A helical minibinder for a hydrophobic face of histidinol-phosphatase

A protein surface rich in aromatic and aliphatic side chains poses a particular problem. A binder must cover it closely enough to displace water, yet still satisfy the charged groups and exposed backbone scattered among the nonpolar ones. The site studied here, on histidinol-phosphatase from Bacillota, was such a surface. All structures and effects on binding described below came from computational prediction, and none was measured in a laboratory.

The target sequence, which may represent one domain of the enzyme: MTTEHFDLANPVTKVDDIPDYEMYSQTINSLNKRFGNRVLKGIKIGYIASEKDRIIDYLADKDYDLKILSVHHNGQFDYLDDEVKDMDPAIVIPQYFAQLSEALVVIEADVFAHFDYGFRVFGLSVAEFKQYEA

The starting binder, 80 residues long: SEEERRRLLRFTFLSEASSEILMDIRDIDNLEEISEIIIERFAAALEEVGDDEEERNEIEIAKYALLRLARNVSEKRRRQ

In silico complex, binder last:
């Protein structure tokens, strides 16, 4: 299985990563036809609320076998940036969970990757994590 | 290092199991029902890891994160 990448408003790269579905699909279909293979079509989707409608519109008429959903950034920073560990977890963690819960409701995906992405940098104990879940 | 490698292996395993639960959170509208599913699945996981405190803590964090997420998804659906 090969995957395309769909990532909008990335604050680190400053470049939108938008797939060329027609070229990708034609390539995979051609390979499967020529070699009798069953290579699956996949996409990794980085959810960002400010670009919700673009993501939905892109996916609406595409035929992927596997959709992998994740939340890597909030348009301001990537959750794994070194600077994040100096930020207030009481602000960052609820923001991350709000994005994650929205992503799960809005995007019909098959797999979710890296669900701890927005709190991994803090190295929390169970007791500390429970403080922030309110 | 060996400790970092062990952490990565455990986290990868928990992430794969958690993905199935995340899809259940999306598909099951009843918060009490999905909460029970999460609790039961992680109770089984805790039985498998034995007494390793670090492994138990990682499983507990994953459990509470998923329970919080289920509540958040339920609230978003109620408001829509």
């Amino acid at each position: 299985m090969t995957t395309e990448h769909f990532d909008l408003a990335n604050p680190v790269t400053k470049v939108d990563d938008i797939p060329d579905y027609e070229m990708y699909s034609q390539t995979i279909n051609s390979l499967n036809k020529r070699f009798g293979n069953r290579v699956l079509k996949g996409i990794k989707i980085g959810y960002i609320a400010s670009e919700k409608d673009r993501i939905i519109d892109y996916l609406a008429d595409k035929d992927y076998d596997l959709k992998i959903l994740s939340v890597h950034h909030n348009g301001q920073f990537d959750y794994l940036d070194d600077e994040v560990k100096d930020m207030d977890p009481a602000i960052v963690i609820p923001q991350y969970f709000a994005q994650l819960s929205e992503a799960l409701v809005v995007i019909e995906a098959d797999v979710f990757a890296h669900f701890d992405y927005g709190f991994r940098v803090f190295g929390l104990s169970v007791a500390e994590f429970k403080q922030y879940e309110a | 290092s060996e400790e970092e490698r062990r952490r990565l292996l455990r986290f990868t395993f928990l992430s794969e199991a958690s993905s199935e639960i995340l899809m259940d959170i999306r598909d099951i509208d009843n918060l009490e029902e999905i909460s029970e599913i999460i609790i039961e699945r992680f109770a089984a996981a805790l039985e498998e890891v034995g007494d390793d405190e670090e492994e138990r803590n990682e499983i507990e964090i994953a459990k509470y994160a998923l329970l919080r997420l289920a509540r958040n998804v339920s609230e978003k659906r109620r408001r829509q």

The binder approached with two helices. Helix 1 lay along the target's strand at Val111 and Phe112 and the loop that followed. Helix 3 covered the target's Phe97, Phe115, Phe119 and Phe129 and reached toward Glu133. Each step was compared with the best design so far.

Step 1. When the binder's Asn72, in helix 3, was changed to Gln, the predicted affinity moved upward. Asn had only grazed the target's Phe97 and Ser101. Gln, which carries the same amide on a longer chain, grazed Ala98 as well. The extra reach may have helped, but such light contacts explained little. Gln72 was carried forward.

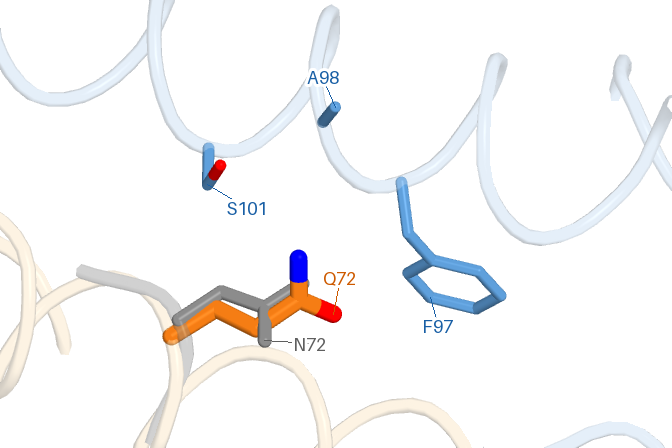
Asn72 to Gln beside the target's Phe97, Ala98 and Ser101, with the old side chain in gray, the new one in orange and target residues in blue. Dashes in these pictures mark polar contacts in a single prediction; the discussion ignores those that don't recur across predictions.

Step 2. For Leu22 to Met, in the binder's helix 1, the predicted binding verdict was favorable. Leu had rested against the target's Leu104, Phe112 and Phe115. Met preserved these contacts and added Leu100, while the binder's Gln72 settled against the target's Phe97. An unbranched, flexible side chain probably reached farther into this nonpolar patch than a branched one could. Met22 was kept.

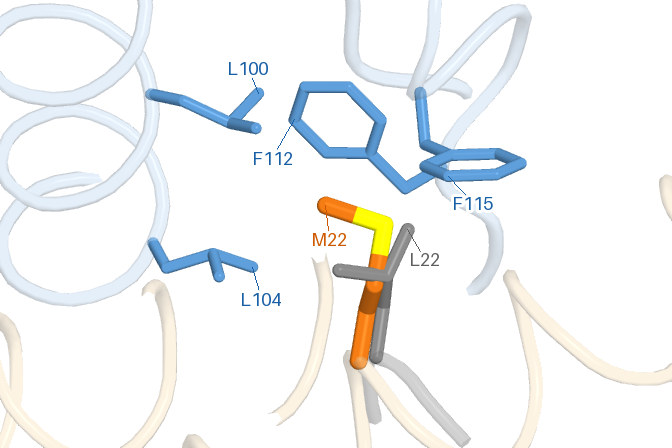
Leu22 to Met among the target's Leu100, Leu104, Phe112 and Phe115.

Step 3. The variant combining Glu60 to Gln and Leu69 to Tyr, both in helix 3, was expected to bind far less tightly than the best design so far. Glu60 had lain against the target's Val126, and Leu69 against its Phe97, Leu100, Ser101 and Leu104. The variant could not be placed reliably on the target. A large ring bearing a hydroxyl might fit that mostly nonpolar hollow poorly, but the effects of the two mutations could not be separated. Both were discarded.

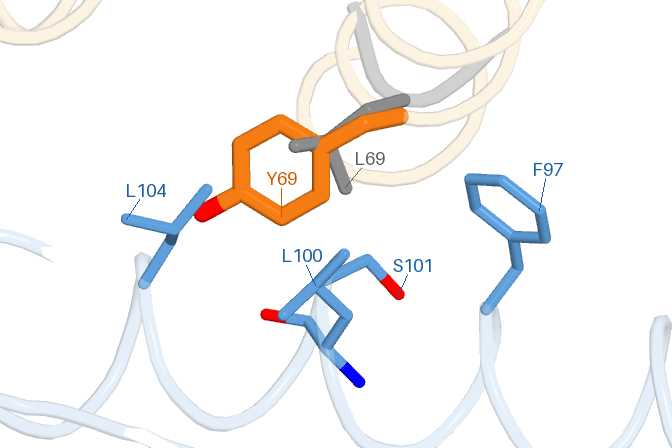
Leu69 to Tyr, with the variant overlaid on the earlier pose near the target's Phe97, Leu100, Ser101 and Leu104.

Step 4. With Leu69 to Asp as the only mutation, the modelled interaction suffered severely. Again no dependable binding arrangement emerged. Asp would give up the packing of Leu against the target's Phe97, Leu100 and Leu104 and put a carboxylate in its place. Removing water from a charge without supplying a partner is costly, which probably accounted for the result. Leu69 stayed.

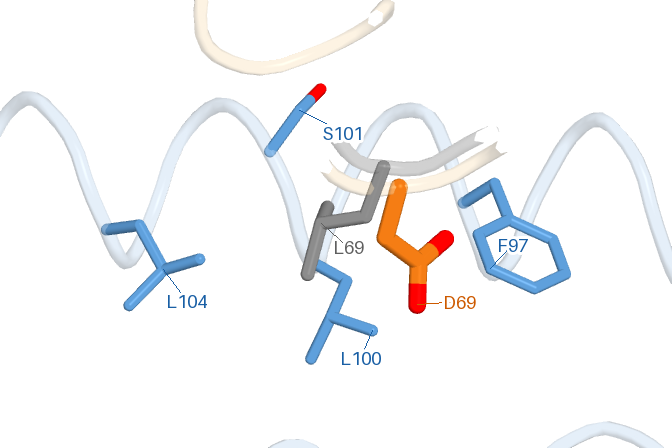
Leu69 to Asp, superimposed on the earlier pose beside the target's Phe97, Leu100, Ser101 and Leu104.

Step 5. Under Ser19 to Gly, in helix 1, the computed affinity moved downward. Ser had formed a hydrogen bond to the backbone of the target's Phe112, whereas Gly made no lasting contact. The binder shifted, and its Arg10 and Thr12 formed backbone hydrogen bonds with the target around Asp110 and Phe112. Meanwhile the binder's Met22, Met23 and Arg26 lost contacts. The serine hydroxyl seemed to hold the helix in register, so it was retained.

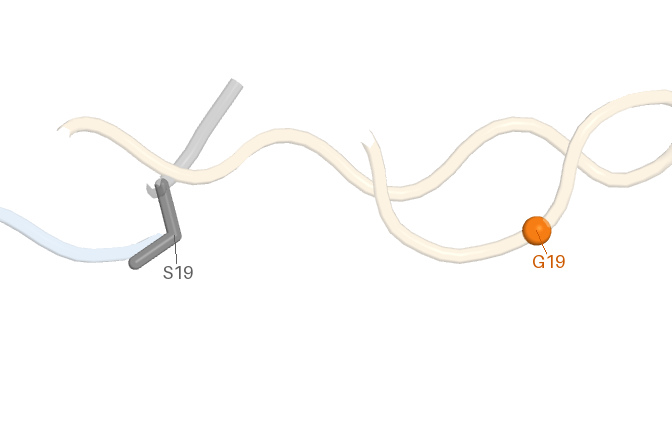
Ser19 to Gly, with the old binder overlaid on the new pose and no target residue near enough to be drawn.

Step 6. For Ser19 to Leu, the predicted verdict was unfavorable. Leu leaned on the target's Val111, as the binder's Met22 now did, but it could not form the hydrogen bond to Phe112. The binder's Met23 also left the target's Asp110. Since both a smaller and a larger replacement had fared worse, the missing hydroxyl was the likeliest common cause. Ser19 remained.

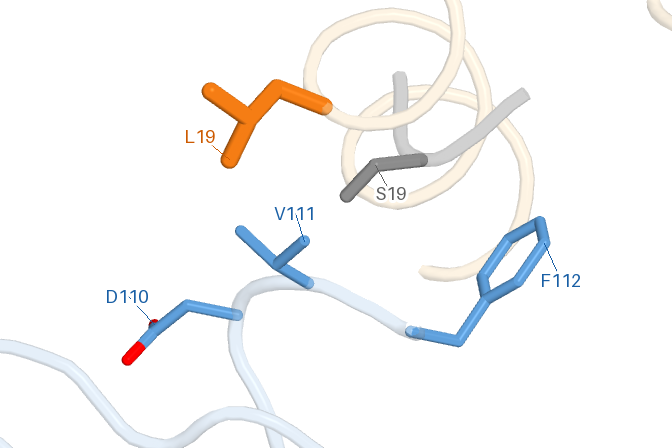
Ser19 to Leu next to the target's Asp110, Val111 and Phe112.

Step 7. Taken alone, Arg68 to Trp in helix 3 gave a variant predicted to bind more tightly than the best design so far. Arg had touched the target's Phe97 and Glu133 and donated hydrogen bonds to the backbone of Tyr132 and Glu133. Trp surrendered those bonds but spread across Ile93, Pro94, Phe97, Phe129, Tyr132 and Glu133. The binder's Tyr64 gained a hydrogen bond to Glu133, although it, Gln72 and Val73 each lost some packing. The broad indole ring apparently covered enough nonpolar surface to repay these losses. Trp68 was adopted.

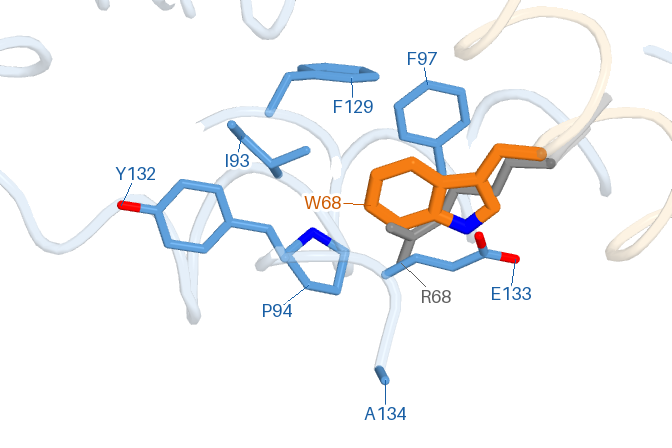
Arg68 to Trp among the target's Ile93, Pro94, Phe97, Phe129, Tyr132, Glu133 and Ala134.

Step 8. When Glu60 to Ile was paired with Leu69 to Phe, the modelled interaction suffered. Ile still rested on the target's Val126, and Phe kept the contacts of Leu while adding Phe115. Elsewhere, some contacts formed, but the binder's Asn57 lost hydrogen bonds to the backbone of the target's Leu124 and Val126, and the binder's Ile61 parted from Phe119. A bulkier residue at position 69 may have displaced helix 3, although Ile60 could also have been responsible. Neither mutation was kept.

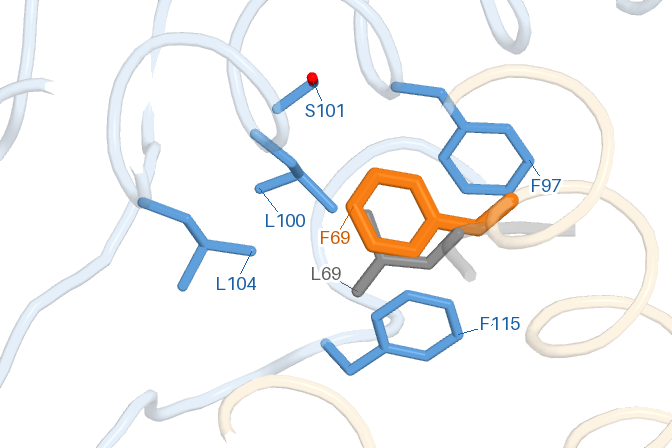
Leu69 to Phe beside the target's Phe97, Leu100, Ser101, Leu104 and Phe115.

Step 9. Under Ala65 to Gly, in helix 3, the predicted affinity rose. The methyl group of Ala had pressed against the target's Phe97, Phe119 and Phe129. Gly only brushed Phe97, Phe115 and Phe129, and the binder's Ala62 lost contact with Phe115. These changes did not explain the gain, particularly as glycine usually destabilizes a helix. Possibly the aromatic cluster left little room even for a methyl group. Gly65 was carried forward.

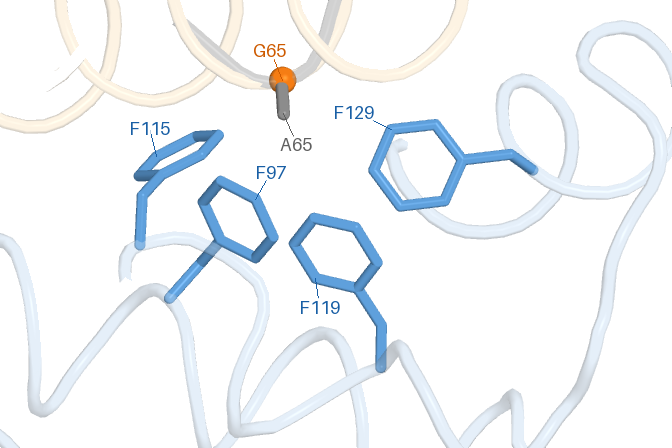
Ala65 to Gly facing the target's Phe97, Phe115, Phe119 and Phe129.

Step 10. For Leu66 to Val, also in helix 3, the computed binding verdict was strongly unfavorable. Both side chains touched the target's Phe115, and the larger differences lay in helix 1. The binder's Ser18 left Phe115, its Ser19 lost the hydrogen bond to Phe112, and its Met22 exchanged Leu100 for Asp110 and Val111. In this design, the shorter side chain may have let helix 1 slip out of position. The mutation was set aside.

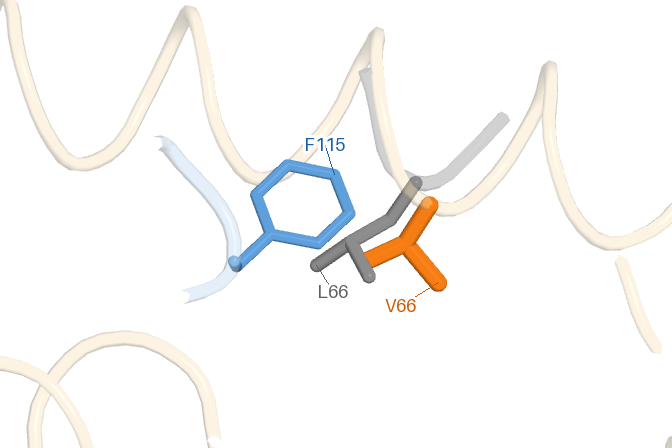
Leu66 to Val against the target's Phe115.

Step 11. By itself, Arg71 to Val in helix 3 was expected to bind less tightly than the best design so far. Arg had formed a salt bridge with the target's Glu133, while Val had no persistent contact with the target. The binder's Tyr64 also lost its hydrogen bond to Glu133. Packing gained around the target's Val126 apparently did not compensate for leaving this carboxylate without those partners. Arg71 was retained.

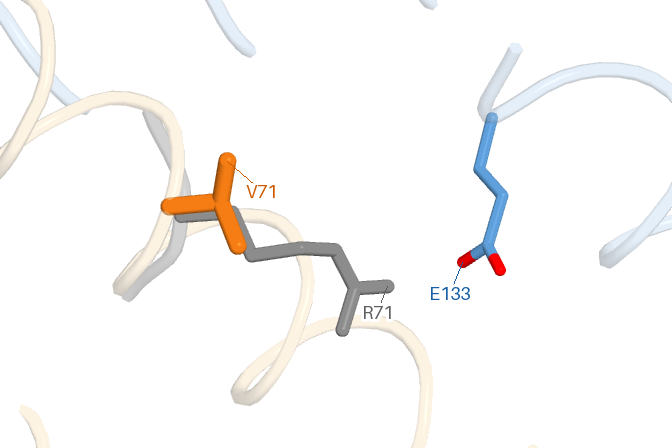
Arg71 to Val near the target's Glu133.

Step 12. With Phe11 to Arg in helix 1 and Leu66 to Val in helix 3 made together, the predicted interaction benefited. Phe11 had by then no stable contact with the target. Arg formed a salt bridge with the target's Asp116, despite lying against the similarly charged Arg120, and Val66 still touched Phe115. The binder's Ser15 gained hydrogen bonds to the backbone of the target's His114 and Phe115, while Met22 lost much of its packing. Because Val66 alone had done so poorly in the same design, Arg11 accounted for the reversal, perhaps by anchoring helix 1. Whether Val66 helped alongside it was unknown, since Arg11 was not tried alone. Both were kept.

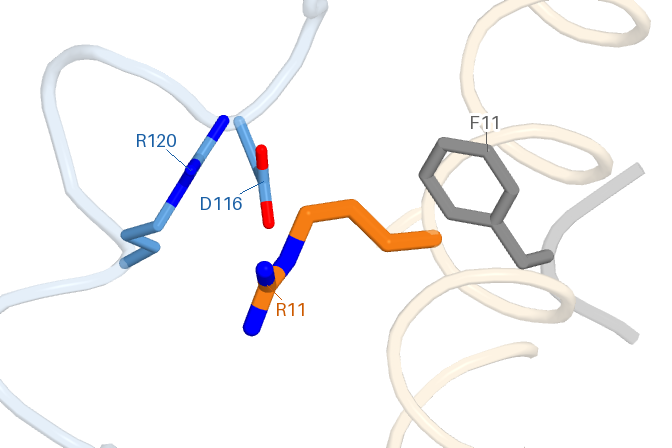
Phe11 to Arg beside the target's Asp116 and Arg120.

Step 13. Under Glu60 to Leu, in helix 3, the computed affinity scarcely moved. Leu lay against the target's Val126 as Glu had, and the binder's Arg26 gained a hydrogen bond to the backbone of the target's Ala109. The contact with Val126 apparently needed no charge and gained nothing from a more hydrophobic partner. Glu60 stayed.

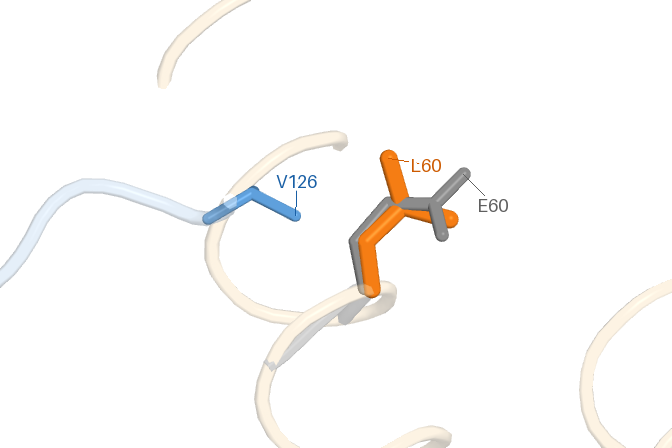
Glu60 to Leu against the target's Val126.

Step 14. For Glu60 to Asp, the predicted verdict was neutral. The shorter acid still reached the target's Val126, and the same Arg26 hydrogen bond appeared. Position 60 thus seemed tolerant of both length and charge. This suggested, without proving it, that position 69 had caused the losses in steps 3 and 8. The design was left unchanged.

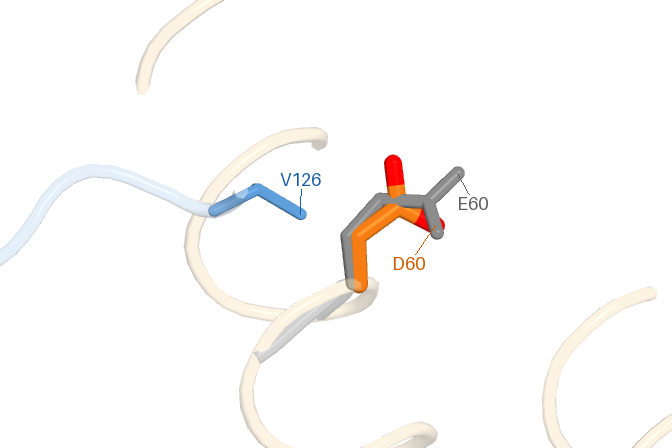
Glu60 to Asp against the target's Val126.

Step 15. The Asn57 to Ala variant, altered in helix 3, was expected to bind about as tightly as the best design so far. Asn had rested on the target's Val126 and formed a hydrogen bond to its backbone, whereas Ala hardly reached it. The Arg26 bond appeared once more. A hydrogen bond at the rim of an interface competes with water, which may explain why this one was dispensable. Ala57 was not adopted.

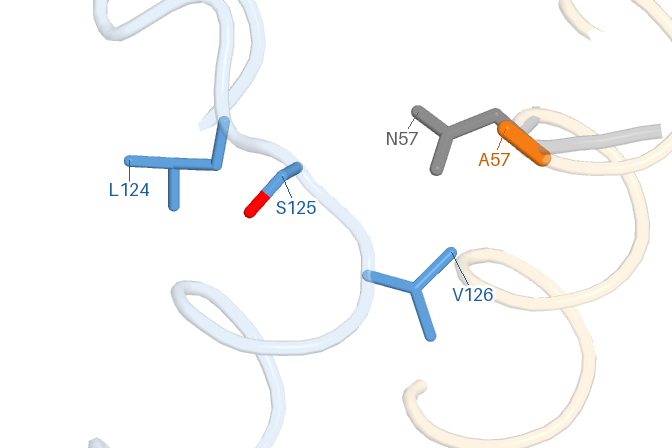
Asn57 to Ala near the target's Leu124, Ser125 and Val126.

Step 16. With Ser15 to Arg, in helix 1, the modelled interaction suffered greatly. Ser had nestled against the target's His114 and formed hydrogen bonds to the backbone of His114 and Phe115. Arg abandoned these for a salt bridge with Asp116, close to the target's Arg120, and the binder's Arg11 lost its packing on Asp116. A second arginine probably crowded the same acid and concentrated positive charge, while sacrificing well-placed backbone bonds. Ser15 was retained.

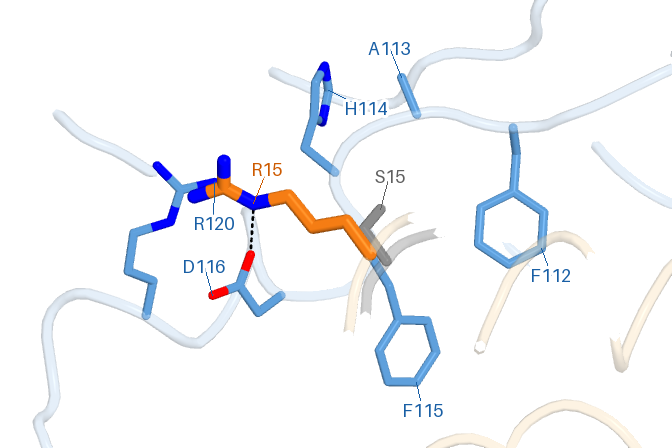
Ser15 to Arg beside the target's Phe112, Ala113, His114, Phe115, Asp116 and Arg120.

The best design overall was that of step 12, which carried Arg11, Met22, Gly65, Val66, Trp68 and Gln72. It was predicted to bind far better than the starting design, and its interface was modelled with confidence.

The final sequence: SEEERRRLLRRTFLSEASSEIMMDIRDIDNLEEISEIIIERFAAALEEVGDDEEERNEIEIAKYGVLWLARQVSEKRRRQ

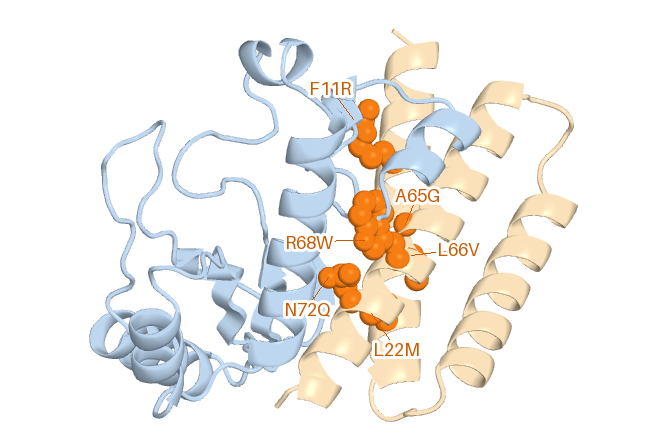
The final complex, with the target in pale blue, the binder in pale orange and the side chains that differ from the start as orange spheres.

On helix 3, the predictions favored nonpolar side chains matched to the available space. They preferred Trp at binder position 68, spanning the target's Ile93, Pro94, Phe97 and Phe129, Leu at 69 against Leu100 and Leu104, and Gly at 65 facing the phenylalanines. Met at 22 and Gln at 72 were also favored when introduced, whereas positions 57 and 60 tolerated change. Around this core, the predictions favored serines at binder positions 15 and 19 to engage the target's backbone, and arginines at 11 and 71 to pair with its Asp116 and Glu133. They argued against an acid at 69, and less certainly an aromatic ring there, against losing either serine, against a second arginine beside Asp116, and against Val at 66 unless Arg11 accompanied it.